Client: An exposed leucine, flanked by charged residues, marks this site on ferritin, the iron-storage protein, from Bacillota.

The target sequence is: MISKQLAEALNTQMNFEFDSANLYLSMSAFAEGKNYPGAAHWFRKQVHEEQEHAMKMYKYLVSVGEKVTIKGMPDPETEFAGYVDLFKKALEHERIVTSRINNLIEIAQANKDFAANSFLQWFVDEQIEEEENLNNILDRLALTDNSAISIVMMDDRLASR

My starting minibinder is: VKFEDYKKDAAMLAFFLERQFPDDPRMQRAVRRMFSLSRKAKHGKMSDAKYLKEIRKVLRFVAANYRDKMSPEARSKLDMLLSLQ

Predicted starting complex, target first:
Amino acid sequence: MISKQLAEALNTQMNFEFDSANLYLSMSAFAEGKNYPGAAHWFRKQVHEEQEHAMKMYKYLVSVGEKVTIKGMPDPETEFAGYVDLFKKALEHERIVTSRINNLIEIAQANKDFAANSFLQWFVDEQIEEEENLNNILDRLALTDNSAISIVMMDDRLASR
Amino acid sequence: VKFEDYKKDAAMLAFFLERQFPDDPRMQRAVRRMFSLSRKAKHGKMSDAKYLKEIRKVLRFVAANYRDKMSPEARSKLDMLLSLQ
């Protein structure tokens, strides 16, 4: 039986995944406005993935007999310093998500909730991949001192996601 | 030529080759190797001497198989990188 503490934390995290989707949609809108169609597409794909993460937590809460509460979202950040800043801010956000997932693991372990611990391992692995993808984009651009030419070529690459 | 300029030029060549040969599995593996070497060198996981040795192996493969197929700009960078010691 899931603890009240963990059930509340999972419900909060489910809503935070929707906040993440909203942030990535804001980043996509910024990229469209700056004529970065590849980044815009890439972040729209990320919106869908974050919604799937939220639904994964939704379904888990239902499966363990918990009522799910949907809450409102705060306004996301809407202004960014440029192309590289989009991915820096996305990486910062994913690091926050990683920290929150680690906290859920700690709560599950403290309550000896082995089912929840097993469920959360998927998110642990997902966060490794999320941070790795963003680090790879940033590292490749940094190799050329974030040159305008490399940004154009990266944007072409991201359009095919 | 400064070593930092060499690494920057090698990374730029990797970007050009990735874009020019998007559906070529051998080139895409070569490009991934070039970026991997550059990242290791940047993060201190590979000495500059080892980076130069390994990147030149990839550049020789690219030259042997793609030099006549790539854009003049990419070819000029490839030739310059191979000529430096």

How do they meet?

Consultant: Every structure and binding effect here is inferred by computation, not observed. That leucine, the target's L143, touches the binder's A11 in helix 1, and F35 and S38 in helix 2. The binder's M12, F15 and F16 cover a neighbouring patch that includes the target's I149, M153 and M154, with salt bridges around the edges.

Client: What's the predicted verdict on R19→H, in helix 1?

Consultant: Favorable: stronger predicted binding, so it becomes the best design so far. Arginine lies against the target's M153 and forms a salt bridge with D156, whereas histidine simply rests against D156. The compact ring may suit this spot better than a long, flexible chain.

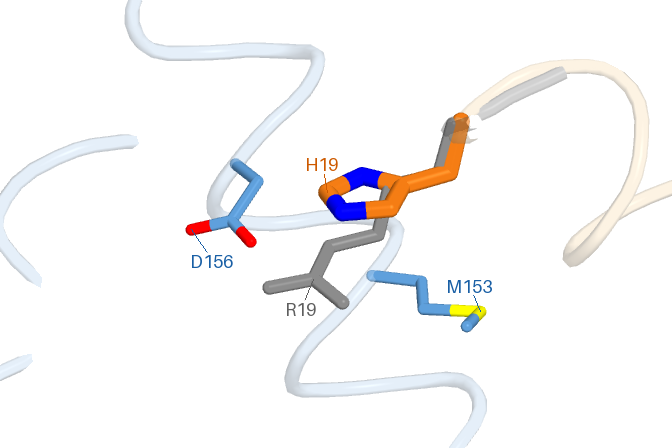
R19→H beside the target's M153 and D156, with the old side chain gray, the new one orange and target residues blue. The close-ups each come from a single predicted structure, whose polar contacts are dashed; the text counts only contacts that most of the models share.

Client: Is modelled binding enhanced by going on to H19→Q?

Consultant: No, greatly diminished, so H19 stays. Glutamine touches the target's M153 and hydrogen-bonds to D156. Both arginine and glutamine make polar bonds there yet trail histidine, which suggests that shape matters more.

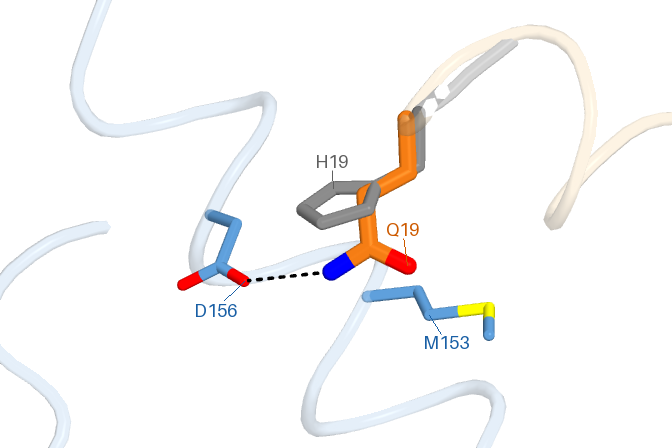
H19→Q with the target's M153 and D156.

Client: If we introduce F35→Q in helix 2, should we expect improvement?

Consultant: No, expect a steep decline. Phenylalanine lies against the target's R140 and L143, while glutamine keeps only R140. A polar amide is probably a poor cover for this hydrophobic surface.

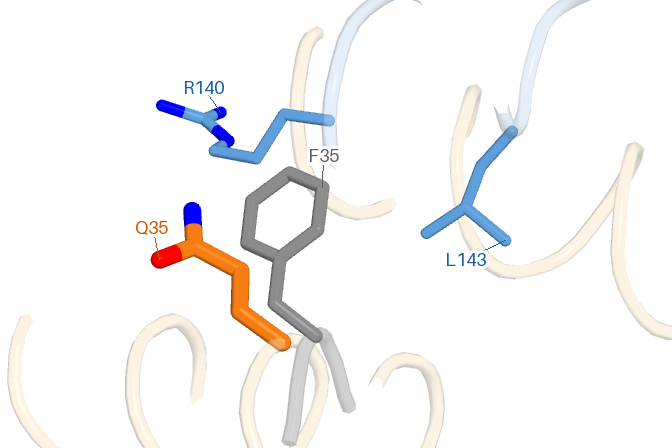
F35→Q with the target's R140 and L143.

Client: How would you categorise K42→R, further along helix 2?

Consultant: Affinity-neutral in the prediction, so it isn't kept. In the best design so far, lysine touches the target's L143. Arginine does too and adds a salt bridge to D139, but exposed charge pairs often gain little over contact with water.

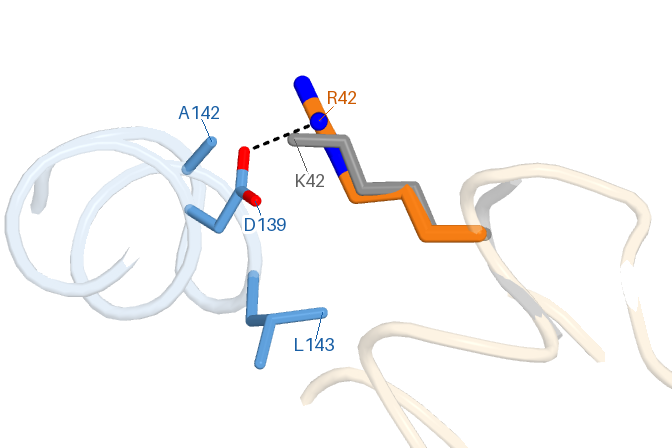
K42→R with the target's D139, A142 and L143.

Client: True or false: A11→W strengthens predicted binding.

Consultant: False; predicted binding gets much weaker. This helix 1 alanine sits against the target's L143, and with tryptophan the binder has no reliable placement. There is probably no room for so large a ring.

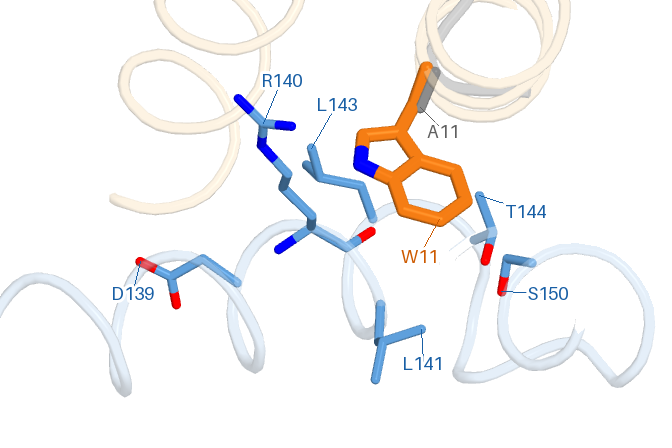
A11→W laid onto the earlier design's pose, with the target's D139, R140, L141, L143, T144 and S150.

Client: Is computed binding gained or reduced with S38→L?

Consultant: Reduced, by the predictions. Both serine and leucine reach the target's L143 from helix 2, so the contacts don't explain the decline, though crowding is plausible.

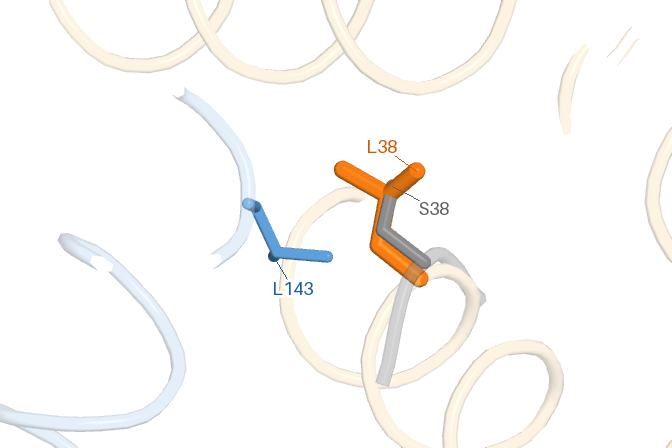
S38→L with the target's L143.

Client: What's the verdict on L52→K, in helix 3?

Consultant: Indifferent: no real change in predicted binding, and L52 stays. Neither residue makes lasting contact with the target. Elsewhere, the binder's R39 gains a salt bridge to the target's E132, without evident benefit.

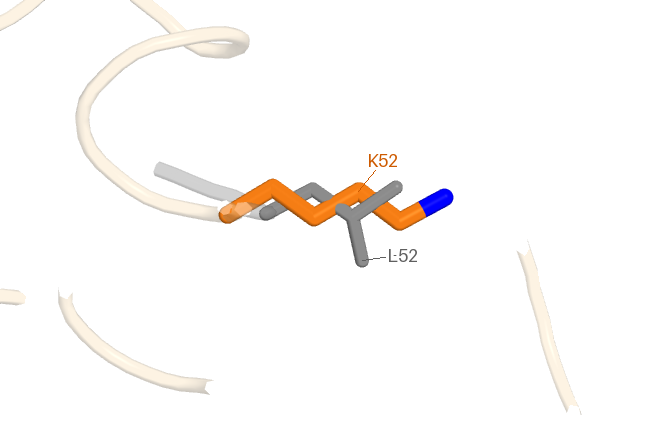
L52→K, with no target residue close enough to draw.

Client: Does E18→W, in helix 1, enhance modelled binding?

Consultant: No, it's predicted to be essentially unaltered, so E18 remains. Glutamate forms salt bridges with the target's R140 and R157. Tryptophan instead lies against M154 and R157, with a backbone hydrogen bond to R157. The binder's F15 also reaches the target's L141, and the binder's Q28 hydrogen-bonds to R157. These gains may offset the lost charge pairs.

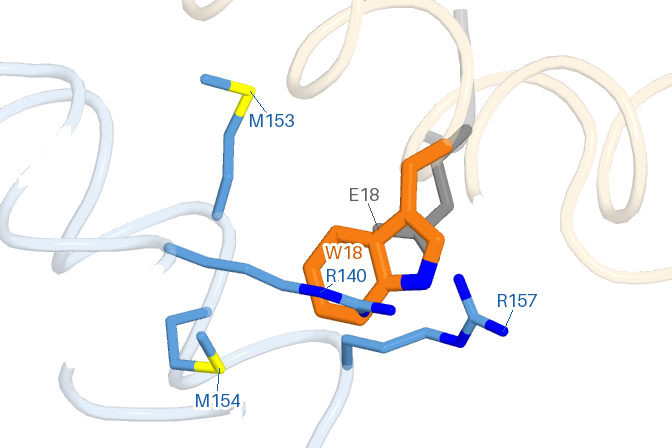
E18→W with the target's R140, M153, M154 and R157.

Client: Should we expect F35→M to improve the binder?

Consultant: No, expect a large decline. Phenylalanine's fit against the target's R140 and L143 gives way to an uncertain binding arrangement. Since methionine and glutamine both fare badly, the flat aromatic ring seems to matter beyond hydrophobicity alone.

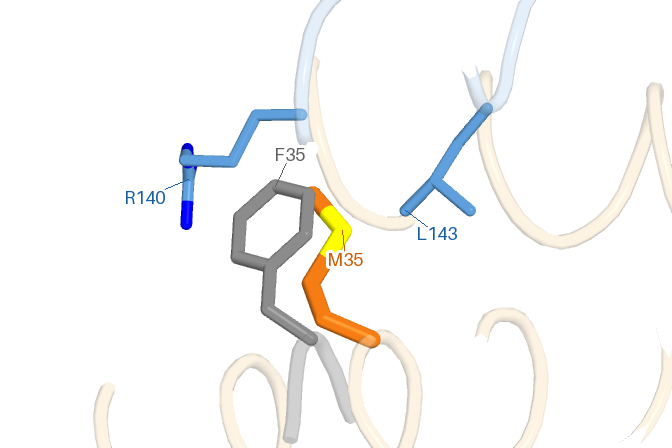
F35→M with the target's R140 and L143.

Client: Which category does A10→V, in helix 1, fall into?

Consultant: Predicted to be affinity-enhancing, and it joins H19 in the best design so far. Neither side chain steadily touches the target, so contacts offer no explanation. Valine might improve the binder's internal packing.

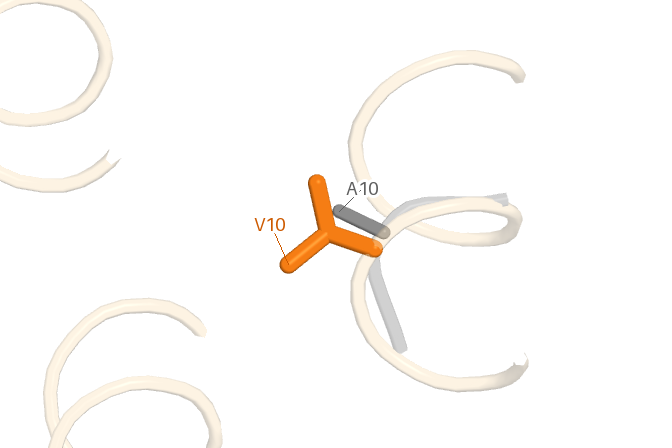
A10→V, with no target residue close enough to draw.

Client: True or false: K42→F strengthens computed binding.

Consultant: True, computed binding improves, and this substitution is carried forward too. Lysine touches only the target's L143, whereas phenylalanine covers A142 as well, and the binder's H43 now meets the target's D139. Given arginine's neutral result, nonpolar coverage appears more useful here than another salt bridge.

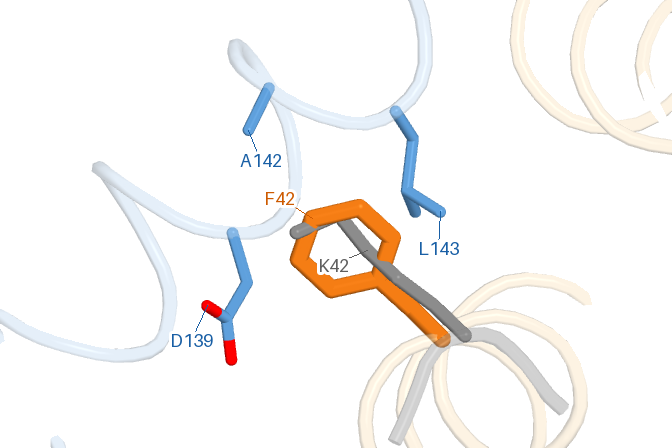
K42→F with the target's D139, A142 and L143.

Client: With R39→L in helix 2, is predicted binding gained or reduced?

Consultant: Sharply reduced in the model. Arginine pairs with the target's E132 and D139 and lies along N136. Leucine touches D139 and L143 but cannot form salt bridges, probably a major cost on this acidic stretch. Elsewhere in the binder, F35 picks up the target's L143, while F15 loses M154 and H43 loses D139.

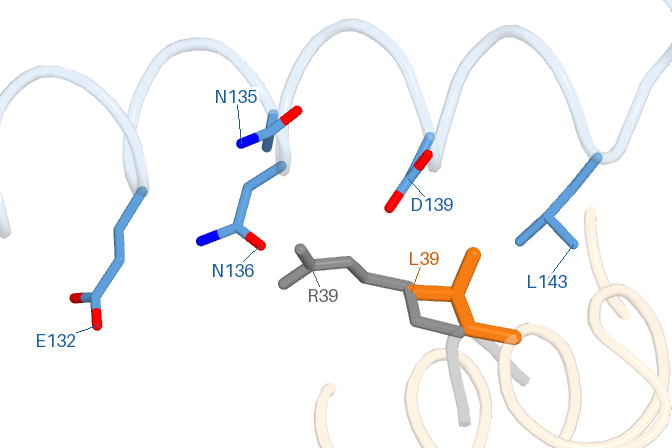
R39→L with the target's E132, N135, N136, D139 and L143.

Client: And the verdict on K53→R, in helix 3?

Consultant: No real change is predicted, so K53 stays. The substitution preserves the charge, and neither side chain has a persistent partner on the target.

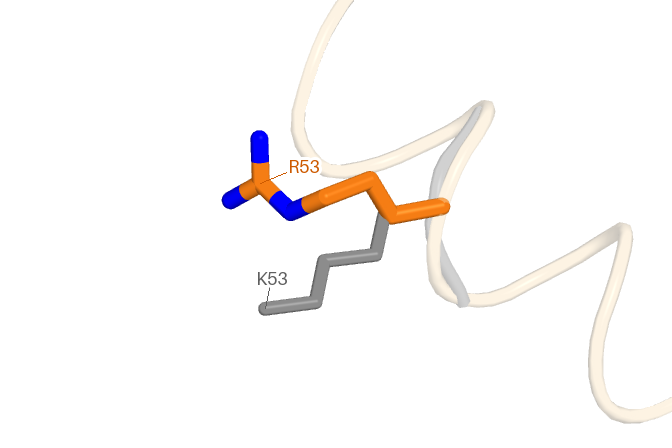
K53→R, with no target residue close enough to draw.

Client: Is modelled binding enhanced in the E18→H variant?

Consultant: No, it's predicted to be greatly diminished. Glutamate bridges the target's R140 and R157, but histidine leaves no dependable model of the complex. It may supply neither glutamate's charge nor tryptophan's broad surface, although the tryptophan variant comes from an earlier design.

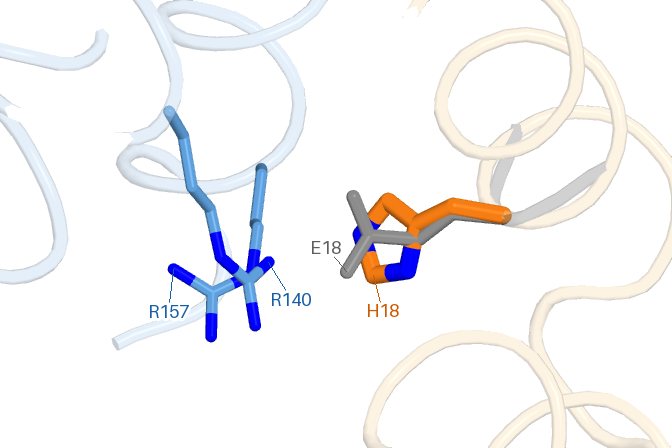
E18→H laid onto the earlier design's pose, with the target's R140 and R157.

Client: If we introduce R39→Y, should we expect a better binder?

Consultant: No, expect a much worse one. Tyrosine touches only the target's D139, giving up arginine's salt bridges and its contact with N136. The binder's F42 and H43 also lose their packing against the target's A142 and D139, respectively. As with leucine, the missing positive charge is a likely cause.

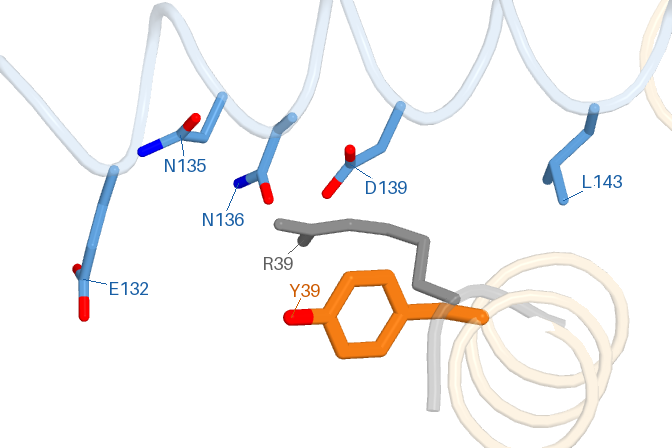
R39→Y with the target's E132, N135, N136, D139 and L143.

Client: Which design comes out best overall?

Consultant: The one carrying A10→V/R19→H/K42→F. It is predicted to be far better than the start, with a confidently modelled interface.

Its sequence is: VKFEDYKKDVAMLAFFLEHQFPDDPRMQRAVRRMFSLSRKAFHGKMSDAKYLKEIRKVLRFVAANYRDKMSPEARSKLDMLLSLQ

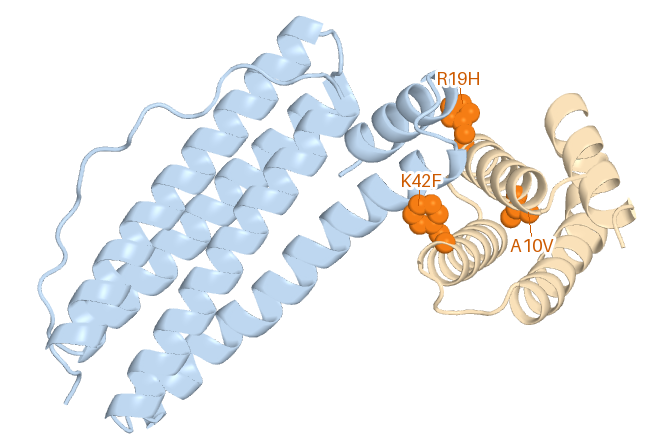
The whole final complex, with the target pale blue, the binder pale orange and side chains that differ from the start as orange spheres.

Client: So what does this target want from a binder?

Consultant: The predictions favor a nonpolar centre edged by complementary charges. Around the target's R140, A142 and L143, that means phenylalanines at binder positions 35 and 42 and small side chains at 11 and 38. The binder's M12, F15 and F16 cover the patch around the target's I149 and M153, and its K8 pairs with the target's D145, though no variant tests these positions.

At the edges, the predictions favor the binder's R39 facing the target's E132 and D139, and E18 facing R140 and R157, with tryptophan a possible alternative at 18. They also prefer histidine at 19 and, off the interface, valine at 10. They argue against adding bulk at 11 or 38, removing the ring at 35 or the charge at 39, and placing glutamine at 19 or histidine at 18.